Side-chain recognition between a nanobody and an Rha family regulator

The target is an Rha family transcriptional regulator from Alcaligenaceae, possibly a single domain of the full protein.

Target sequence: MHDSKLIDALGGTVEVAELCELTTGAVSQWRINGIPKGWKRFFRSHRPDVYQAWEGSMLPSQTMGPPAAGRNHA

Its site joins two helical segments, one bearing exposed aromatic and basic side chains, with neighbouring loop residues. The binder is a nanobody, numbered sequentially along its chain rather than by an antibody scheme.

Starting nanobody: EVKLVESGGGLVQPGGSLRLSCAASGSTGRFLLMGWYRQTPGKQRDLVADIALRGTSNYGDSVKGRFTISRDNTKNTVYLQMNSLKPEDTAVYYCYGLDRRNNEYWGQGTQVTVSS

Predicted complex (target, then binder):
């Protein structure tokens, strides 16, 4: 679940598959089964800005719903 | 059963070079990812470098430009060429491997000491 969001933040299934030199099927399975720890370490090193932003979004105080257009955010 | 066996560690002066090797034994498949981590006492293991099956690699910030990772897929072996070594590179270096079934493997570690 949260790992699928990291895949999206890295550019989606096709881009992640090219980066890891794996099939898109293998990366799609990660959306269901989770990204292996070794590949998370790889992504943390390869794209630290993206990884840190994703890691911070897992905090309990993050919004649970999608932001709606026109909502006022304080 | 899979074992990762490191070699090439040792004592070297600042500015020197070492080449680490790590060979997988007992494996019938290829590792999707291989790499090197290092650890000093009281700290977590930090990534030094890793390399995917066809050569896409990453380096820790402190080693970029000085260390080069490579692999030989026919031997299931990963190498780390360490140039321009500094005292802060002193650590135990661990070989790392990730197979197709997402099993992680760690070597027993080899000591690298950079000291005059």
């Amino acid at each position: 679940m949260h790992d699928s969001k990291l895949i999206d933040a890295l550019g989606g299934t096709v881009e992640v598959a090219e980066l890891c030199e794996l099939t898109t099927g293998a990366v799609s399975q990660w959306r269901i089964n989770g990204i292996p720890k070794g590949w998370k370490r790889f992504f943390r090193s390869h794209r630290p800005d993206v990884y840190q932003a994703w890691e911070g979004s897992m905090l309990p105080s993050q919004t649970m719903g999608p932001p709606a257009a026109g909502r006022n955010h304080a | 059963e899979v074992k990762l066996v490191e070699s090439g560690g040792g004592l070297v002066q600042p500015g020197g070079s070492l080449r680490l090797s790590c060979a997988a034994s007992g494996s019938t498949g290829r590792f999707l990812l291989m790499g090197w981590y290092r650890q000093t006492p009281g700290k977590q293991r930090d990534l030094v470098a890793d390399i995917a099956l066809r050569g896409t690699s990453n380096y820790g910030d402190s080693v970029k430009g000085r260390f080069t990772i490579s692999r030989d897929n026919t031997k299931n072996t990963v190498y780390l060429q360490m140039n321009s070594l500094k005292p802060e590179d002193t650590a135990v270096y661990y070989c790392y491997g990730l197979d197709r079934r997402n099993n992680e493997y760690w070597g027993q570690g080899t000591q690298v000491t950079v000291s005059s």

At the outset, the binder's CDR1 leucines cover target Leu22, Trp39 and Phe42. CDR2 meets target Glu21, Phe42, Ser45 and His46, while CDR3 lies along target Pro36, Gly38, Trp39 and Arg41. All structures and binding effects here are model predictions, and experiments might show otherwise. Each mutant is made from, and compared with, the best design so far, called the parent sequence.

1. For binding to the target, Gly55Lys in CDR2 with Glu104Trp in CDR3 is predicted to be harmful. In the parent, Gly55 only grazes target Glu21, and Glu104 forms a salt bridge with target Arg41. The mutant cannot be placed reliably. Tryptophan forfeits the charge pair and lysine may strain a glycine turn, but the two effects cannot be separated.

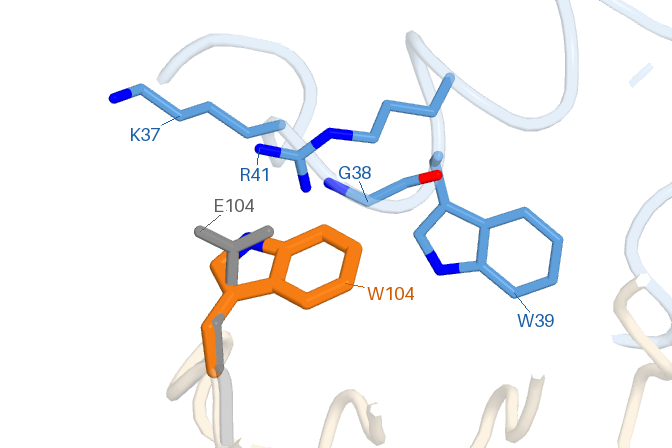
Glu104Trp is overlaid on the parent's pose near target Lys37, Gly38, Trp39 and Arg41, with the old side chain gray, the new one orange and target residues blue. These views use one predicted model apiece and draw its polar contacts as dashes; the description keeps to bonds found in a majority of the models.

2. Checked in silico, the CDR2 pair Arg54Gly and Thr56Arg looks like a downgrade. Arg54 originally rests against target Glu21 and makes a backbone hydrogen bond to it, while Thr56 also hydrogen-bonds to that glutamate. No dependable pose emerges, so it is unclear which edit does the damage.

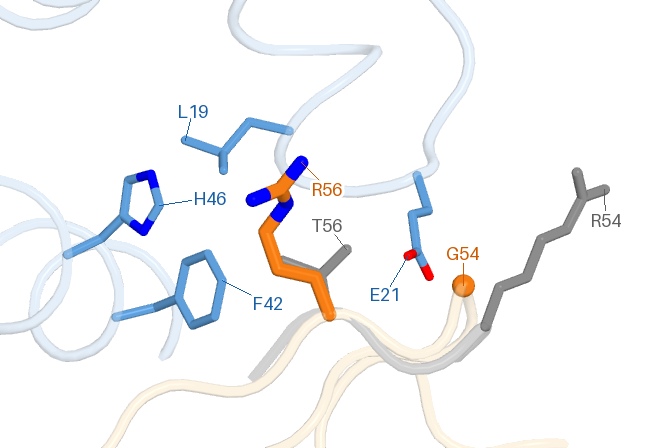
Arg54Gly and Thr56Arg are overlaid on the parent's pose beside target Leu19, Glu21, Phe42 and His46.

3. With Leu33His in CDR1 and Asp50Ala in CDR2, predicted binding comes out stronger than for the parent sequence. Both positions keep their contact with target Phe42, and His33 also reaches Trp39. The pose shifts, bringing framework Leu47 against Phe42, and binder Ala52 and Thr56 against Glu21. Removing a carboxylate from beside an aromatic ring plausibly helps. Both edits are carried forward.

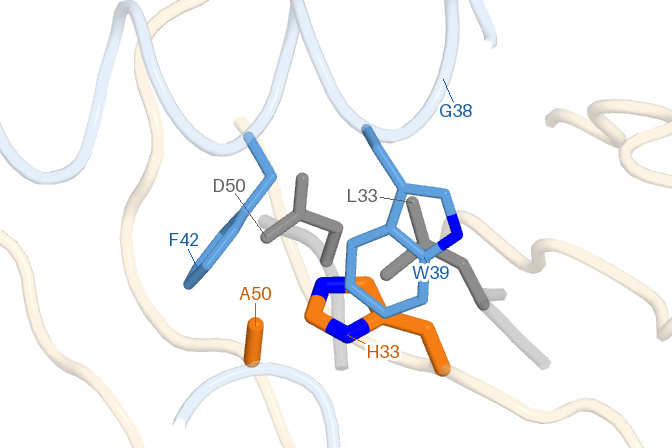
Leu33His and Asp50Ala are shown with target Gly38, Trp39 and Phe42.

4. After Ala52Lys and Asn58His in CDR2 and Glu104Ser in CDR3, the binder is expected to bind far more loosely. In the parent, Ala52 sits against target Glu21, Asn58 touches Phe42 and hydrogen-bonds to His46, and Glu104 pairs with Arg41. The mutant's placement is uncertain; crowding at position 52 and lost polar pairing are both possible causes.

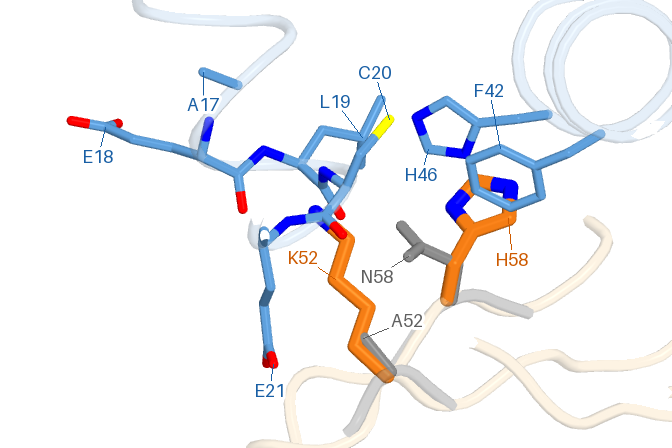
Ala52Lys and Asn58His are overlaid on the parent's pose near target Glu21, Phe42 and His46.

5. The mutant combining Leu32Ile, Leu53Val and Glu104Trp, one edit in each CDR, is predicted to bind far less tightly than the parent sequence. Leu32 only brushes target Leu22 beforehand, and Leu53 makes a backbone hydrogen bond to Glu21. The model finds no convincing complex. Losing the salt bridge to target Arg41 is again a suspect, although the β-branched replacements could also disturb their loops.

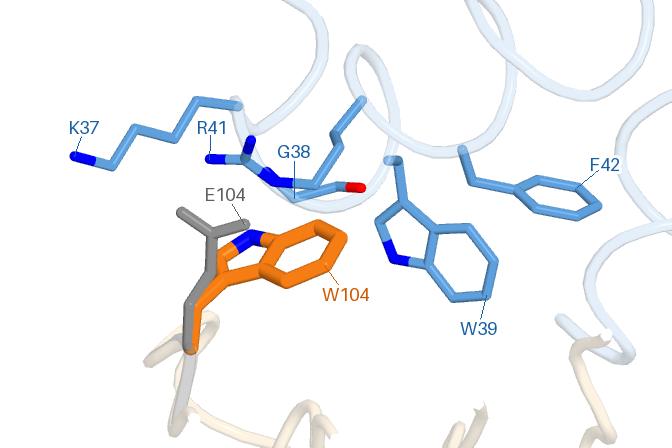
Glu104Trp is overlaid on the parent's pose beside target Lys37, Gly38, Trp39, Arg41 and Phe42.

6. Ala50Thr in CDR2 with Leu98Ser in CDR3 is computed to be very harmful to binding. The parent's Ala50 lies on target Phe42, and its Leu98 covers Gly38 and Trp39. No reliable pose remains. Both edits put hydroxyl groups at nonpolar contacts, and serine probably leaves the tryptophan poorly covered.

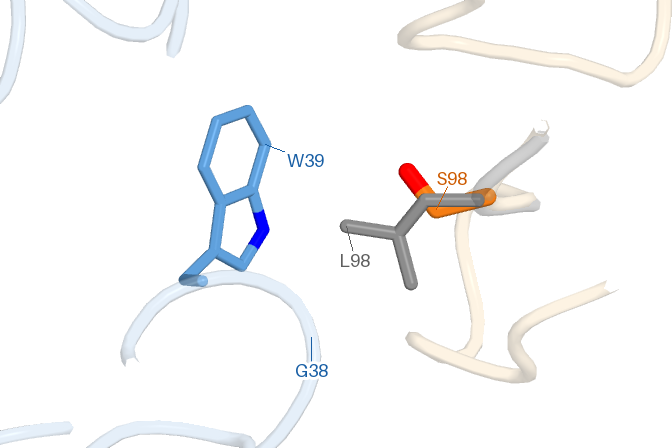
Leu98Ser is overlaid on the parent's pose next to target Gly38 and Trp39.

7. In silico, the CDR1 reversion His33Leu looks like a major upgrade. Leucine touches the same target residues as histidine, Trp39 and Phe42, so the gain presumably reflects a better nonpolar fit to these rings. The mutant becomes the parent. It differs from the start only by Asp50Ala, which identifies that edit as the helpful part of mutant 3.

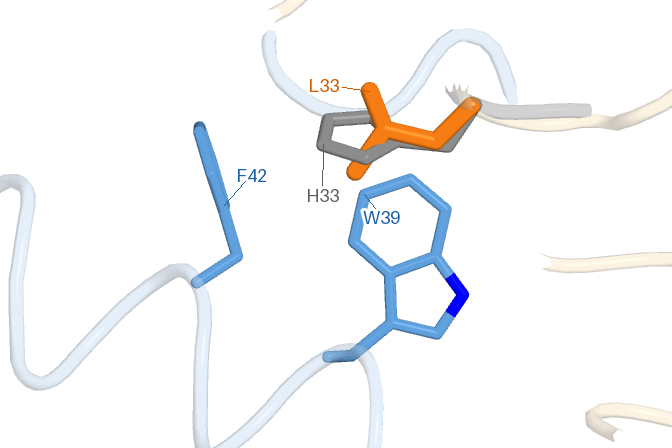
His33Leu is shown against target Trp39 and Phe42.

8. With Glu104Asp in CDR3, modelled binding comes out weaker than for the parent sequence. Aspartate keeps the salt bridge to target Arg41 but loses the glutamate's packing against Lys37 and Gly38. Charge alone appears insufficient: the extra methylene seems to let the side chain lie along the target surface.

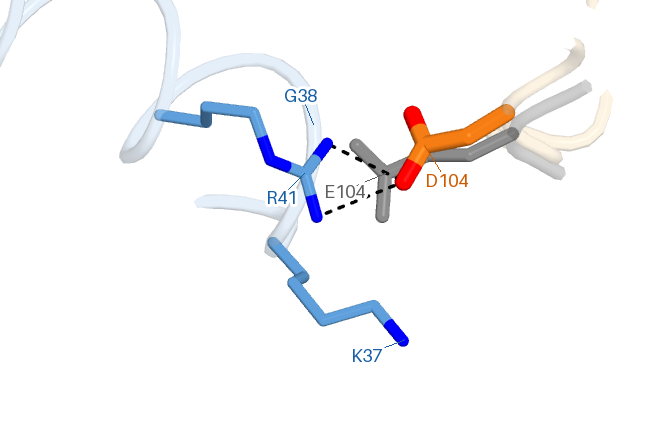
Glu104Asp is shown with target Lys37, Gly38 and Arg41.

9. After Thr56Arg in CDR2, the binder is predicted to bind tighter. Threonine's side-chain hydrogen bond to target Glu21 goes, but the backbone bond stays, and arginine extends across Glu18, Leu19 and Glu21. Binder Leu32 also settles against target Leu22. A long, positive side chain plausibly suits this acidic patch, and the edit is kept. The same edit appears in mutant 2, so that loss may stem from Arg54Gly or from the earlier Asp50 background.

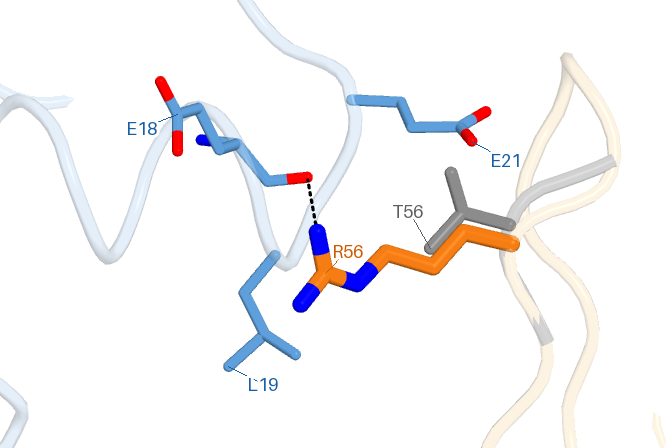
Thr56Arg is shown beside target Glu18, Leu19 and Glu21.

10. The complex with the CDR2 mutant carrying Ala52Tyr and Arg56Ile is predicted to hold together much less tightly than the parent's. Tyrosine adds bulk where alanine fits against target Glu21, and isoleucine lacks the reach and charge that arginine brings to Glu18, Leu19 and Glu21. Either could be responsible, as the pose is unresolved.

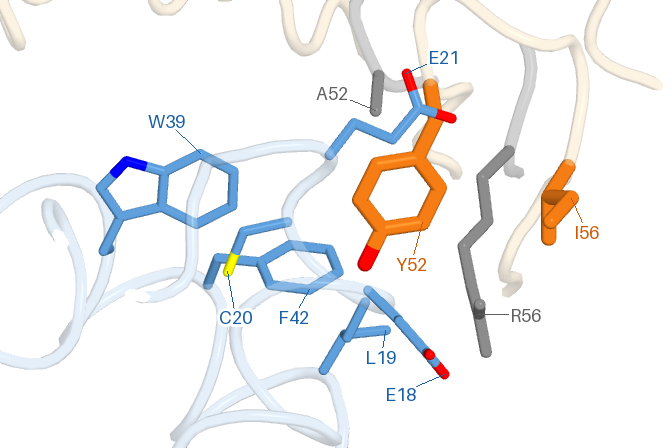
Ala52Tyr and Arg56Ile are shown among target Glu18, Leu19, Cys20, Glu21, Trp39 and Phe42.

11. For binding, the combination of Leu32Asp in CDR1 with Ala50Lys and Arg56Gly in CDR2 is expected to be severely harmful. It places charges at the nonpolar contacts with target Leu22 and Phe42, and removes the side chain spanning Glu18, Leu19 and Glu21. With no trustworthy pose, the blame cannot be divided.

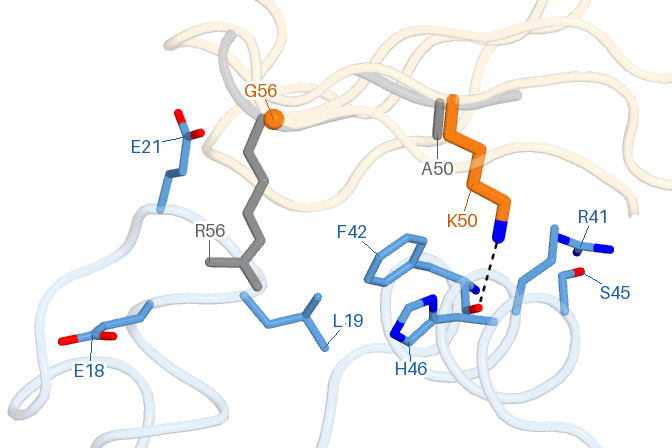
Arg56Gly and Ala50Lys are shown with target Glu18, Leu19, Glu21, Arg41, Phe42, Ser45 and His46.

12. Checked computationally, Ala52Phe in CDR2 looks like a step down. Alanine touches only target Glu21, whereas the ring also reaches Cys20, Trp39 and Phe42. Binder Arg56 gains a salt bridge to Glu21 and a hydrogen bond to the Leu19 backbone, and binder Asn102 bonds to Trp39. However, Ala50 leaves Phe42, and Leu53 and Gly55 lose their backbone hydrogen bonds to Glu21. The ring seems to wedge CDR2 away from interactions worth more than those it adds.

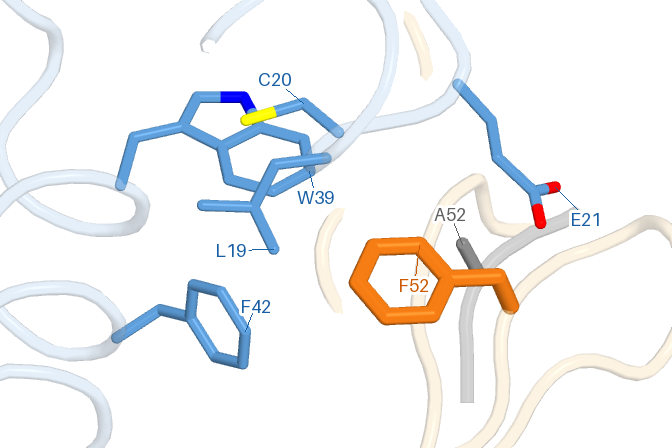
Ala52Phe is shown amid target Leu19, Cys20, Glu21, Trp39 and Phe42.

13. With Arg56Leu in CDR2 and Tyr96Asp in CDR3, predicted binding comes out far weaker than for the parent sequence. Leucine takes the positive charge away from target Glu18 and Glu21, and aspartate removes a ring that rests against target Arg41. Although aspartate could in principle pair with that arginine, no credible arrangement is found.

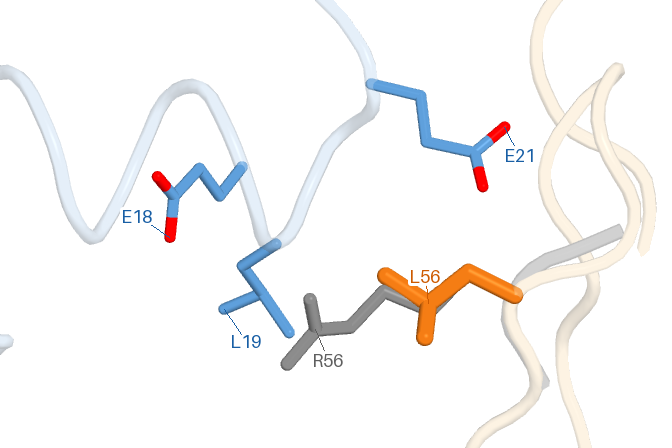
Arg56Leu is overlaid on the parent's pose near target Glu18, Leu19 and Glu21.

14. After Leu32Arg in CDR1, the binder is expected to bind more loosely. Arginine still touches target Leu22. Elsewhere, binder Asn58 loses its hydrogen bond to target His46, while Leu47 meets His46, Arg54 gains a salt bridge to Glu21 and Asn102 bonds to Trp39. These mixed changes do not clearly explain the result, though a charged group may sit poorly against Leu22.

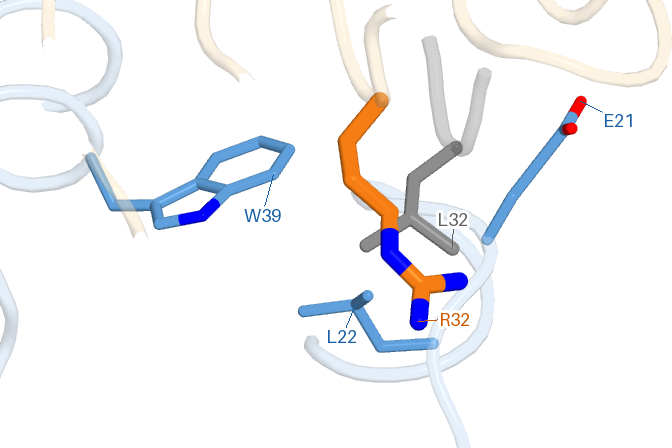
Leu32Arg is shown with target Glu21, Leu22 and Trp39.

15. The CDR2 mutant Arg54His is predicted to bind about as tightly as the parent sequence. Histidine retains the backbone hydrogen bond to target Glu21 and lies against that residue, while framework Leu47 moves from target Ser45 to His46. Position 54 seems to contribute mainly through its backbone. The parent keeps arginine.

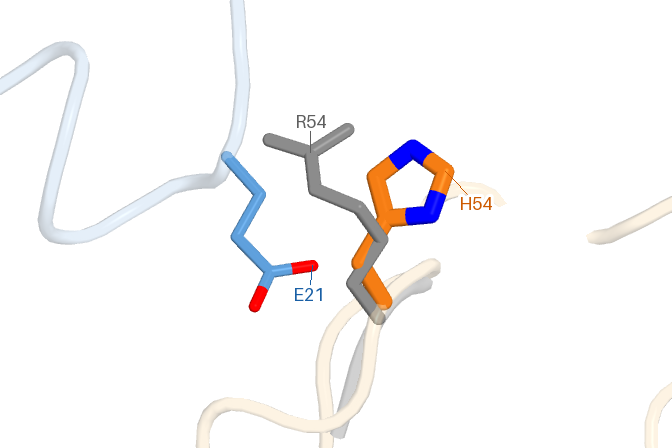
Arg54His is shown next to target Glu21.

16. For binding to the target, the CDR3 edits Leu98Ile, Asn102Ser and Asn103Asp are together predicted to be beneficial. Ile98 preserves the cover over target Gly38 and Trp39, and Ser102 stays on Pro36 while adding a hydrogen bond to Trp39. Position 103 makes no lasting contact before or after. Binder Tyr37, in the framework, gains a hydrogen bond to target Ser45, Tyr96 bonds to the Gly38 backbone and Glu104 packs against target Lys37, although Asn58 loses its packing against His46. CDR3 may be seated better, but no single edit can be credited. All three are carried forward.

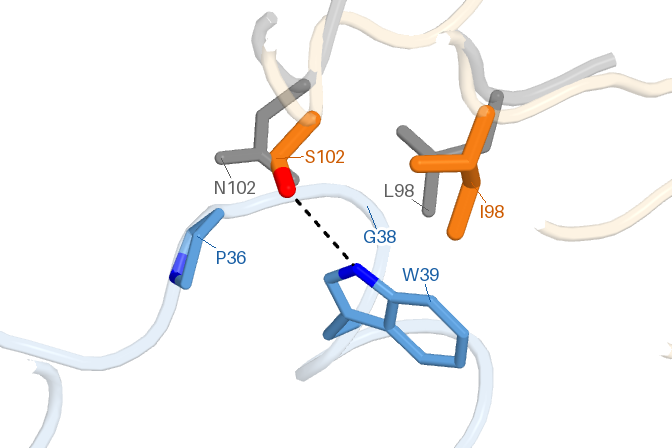
Leu98Ile and Asn102Ser are shown with target Pro36, Gly38 and Trp39.

17. In silico, Leu33His in CDR1 with Gly55Val in CDR2 looks like a steep downgrade. The parent's Leu33 covers target Trp39 and Phe42, and Gly55 makes a backbone hydrogen bond to Glu21. The mutant has no well-defined pose. Histidine is already the poorer choice in mutant 7, and valine may additionally distort the CDR2 turn.

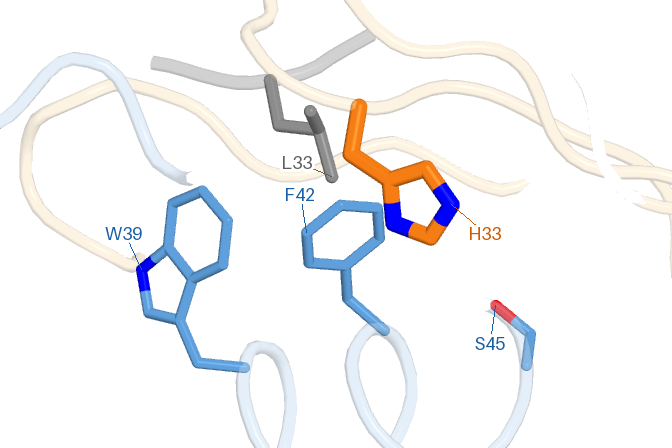
Leu33His is shown near target Trp39, Phe42 and Ser45.

The best design overall is mutant 16, which carries Asp50Ala, Thr56Arg, Leu98Ile, Asn102Ser and Asn103Asp. Its interface is modelled with confidence, and its predicted binding is far stronger than that of the starting nanobody.

Final nanobody: EVKLVESGGGLVQPGGSLRLSCAASGSTGRFLLMGWYRQTPGKQRDLVAAIALRGRSNYGDSVKGRFTISRDNTKNTVYLQMNSLKPEDTAVYYCYGIDRRSDEYWGQGTQVTVSS

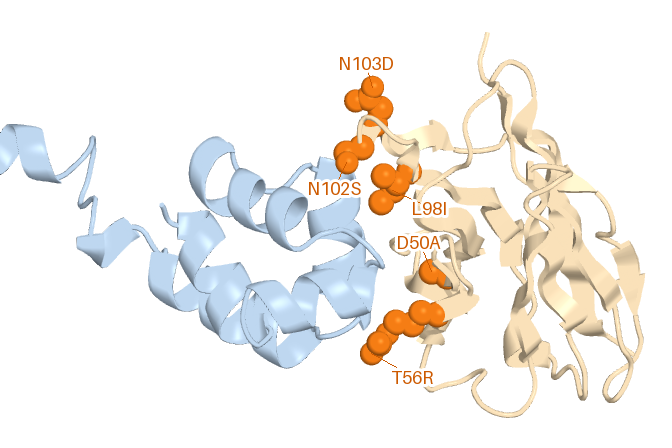
The final complex is shown with the target pale blue, the binder pale orange and the side chains that differ from the start as orange spheres.

For this target, the predictions favor a nonpolar cover over Trp39, Phe42 and Leu22, supplied by leucines at binder positions 32 and 33, alanine at 50 and isoleucine or leucine at 98. Target Glu21 is best held by the CDR2 backbone from 53 to 56, with a small residue at 52 and a long, positive arginine at 56. Glycine at 55 is the cautious choice, while 54 accepts arginine or histidine. Target Lys37 and Arg41 are matched by glutamate at 104, with binder Tyr96 also lying against Arg41. In the best design, binder Tyr37, Asn58 and Ser102 add hydrogen bonds around the rim.

The predictions argue against charged or polar groups on the nonpolar patch, a shorter acid at 104, and bulk at 52 that adds contacts at the expense of the backbone hydrogen bonds to Glu21.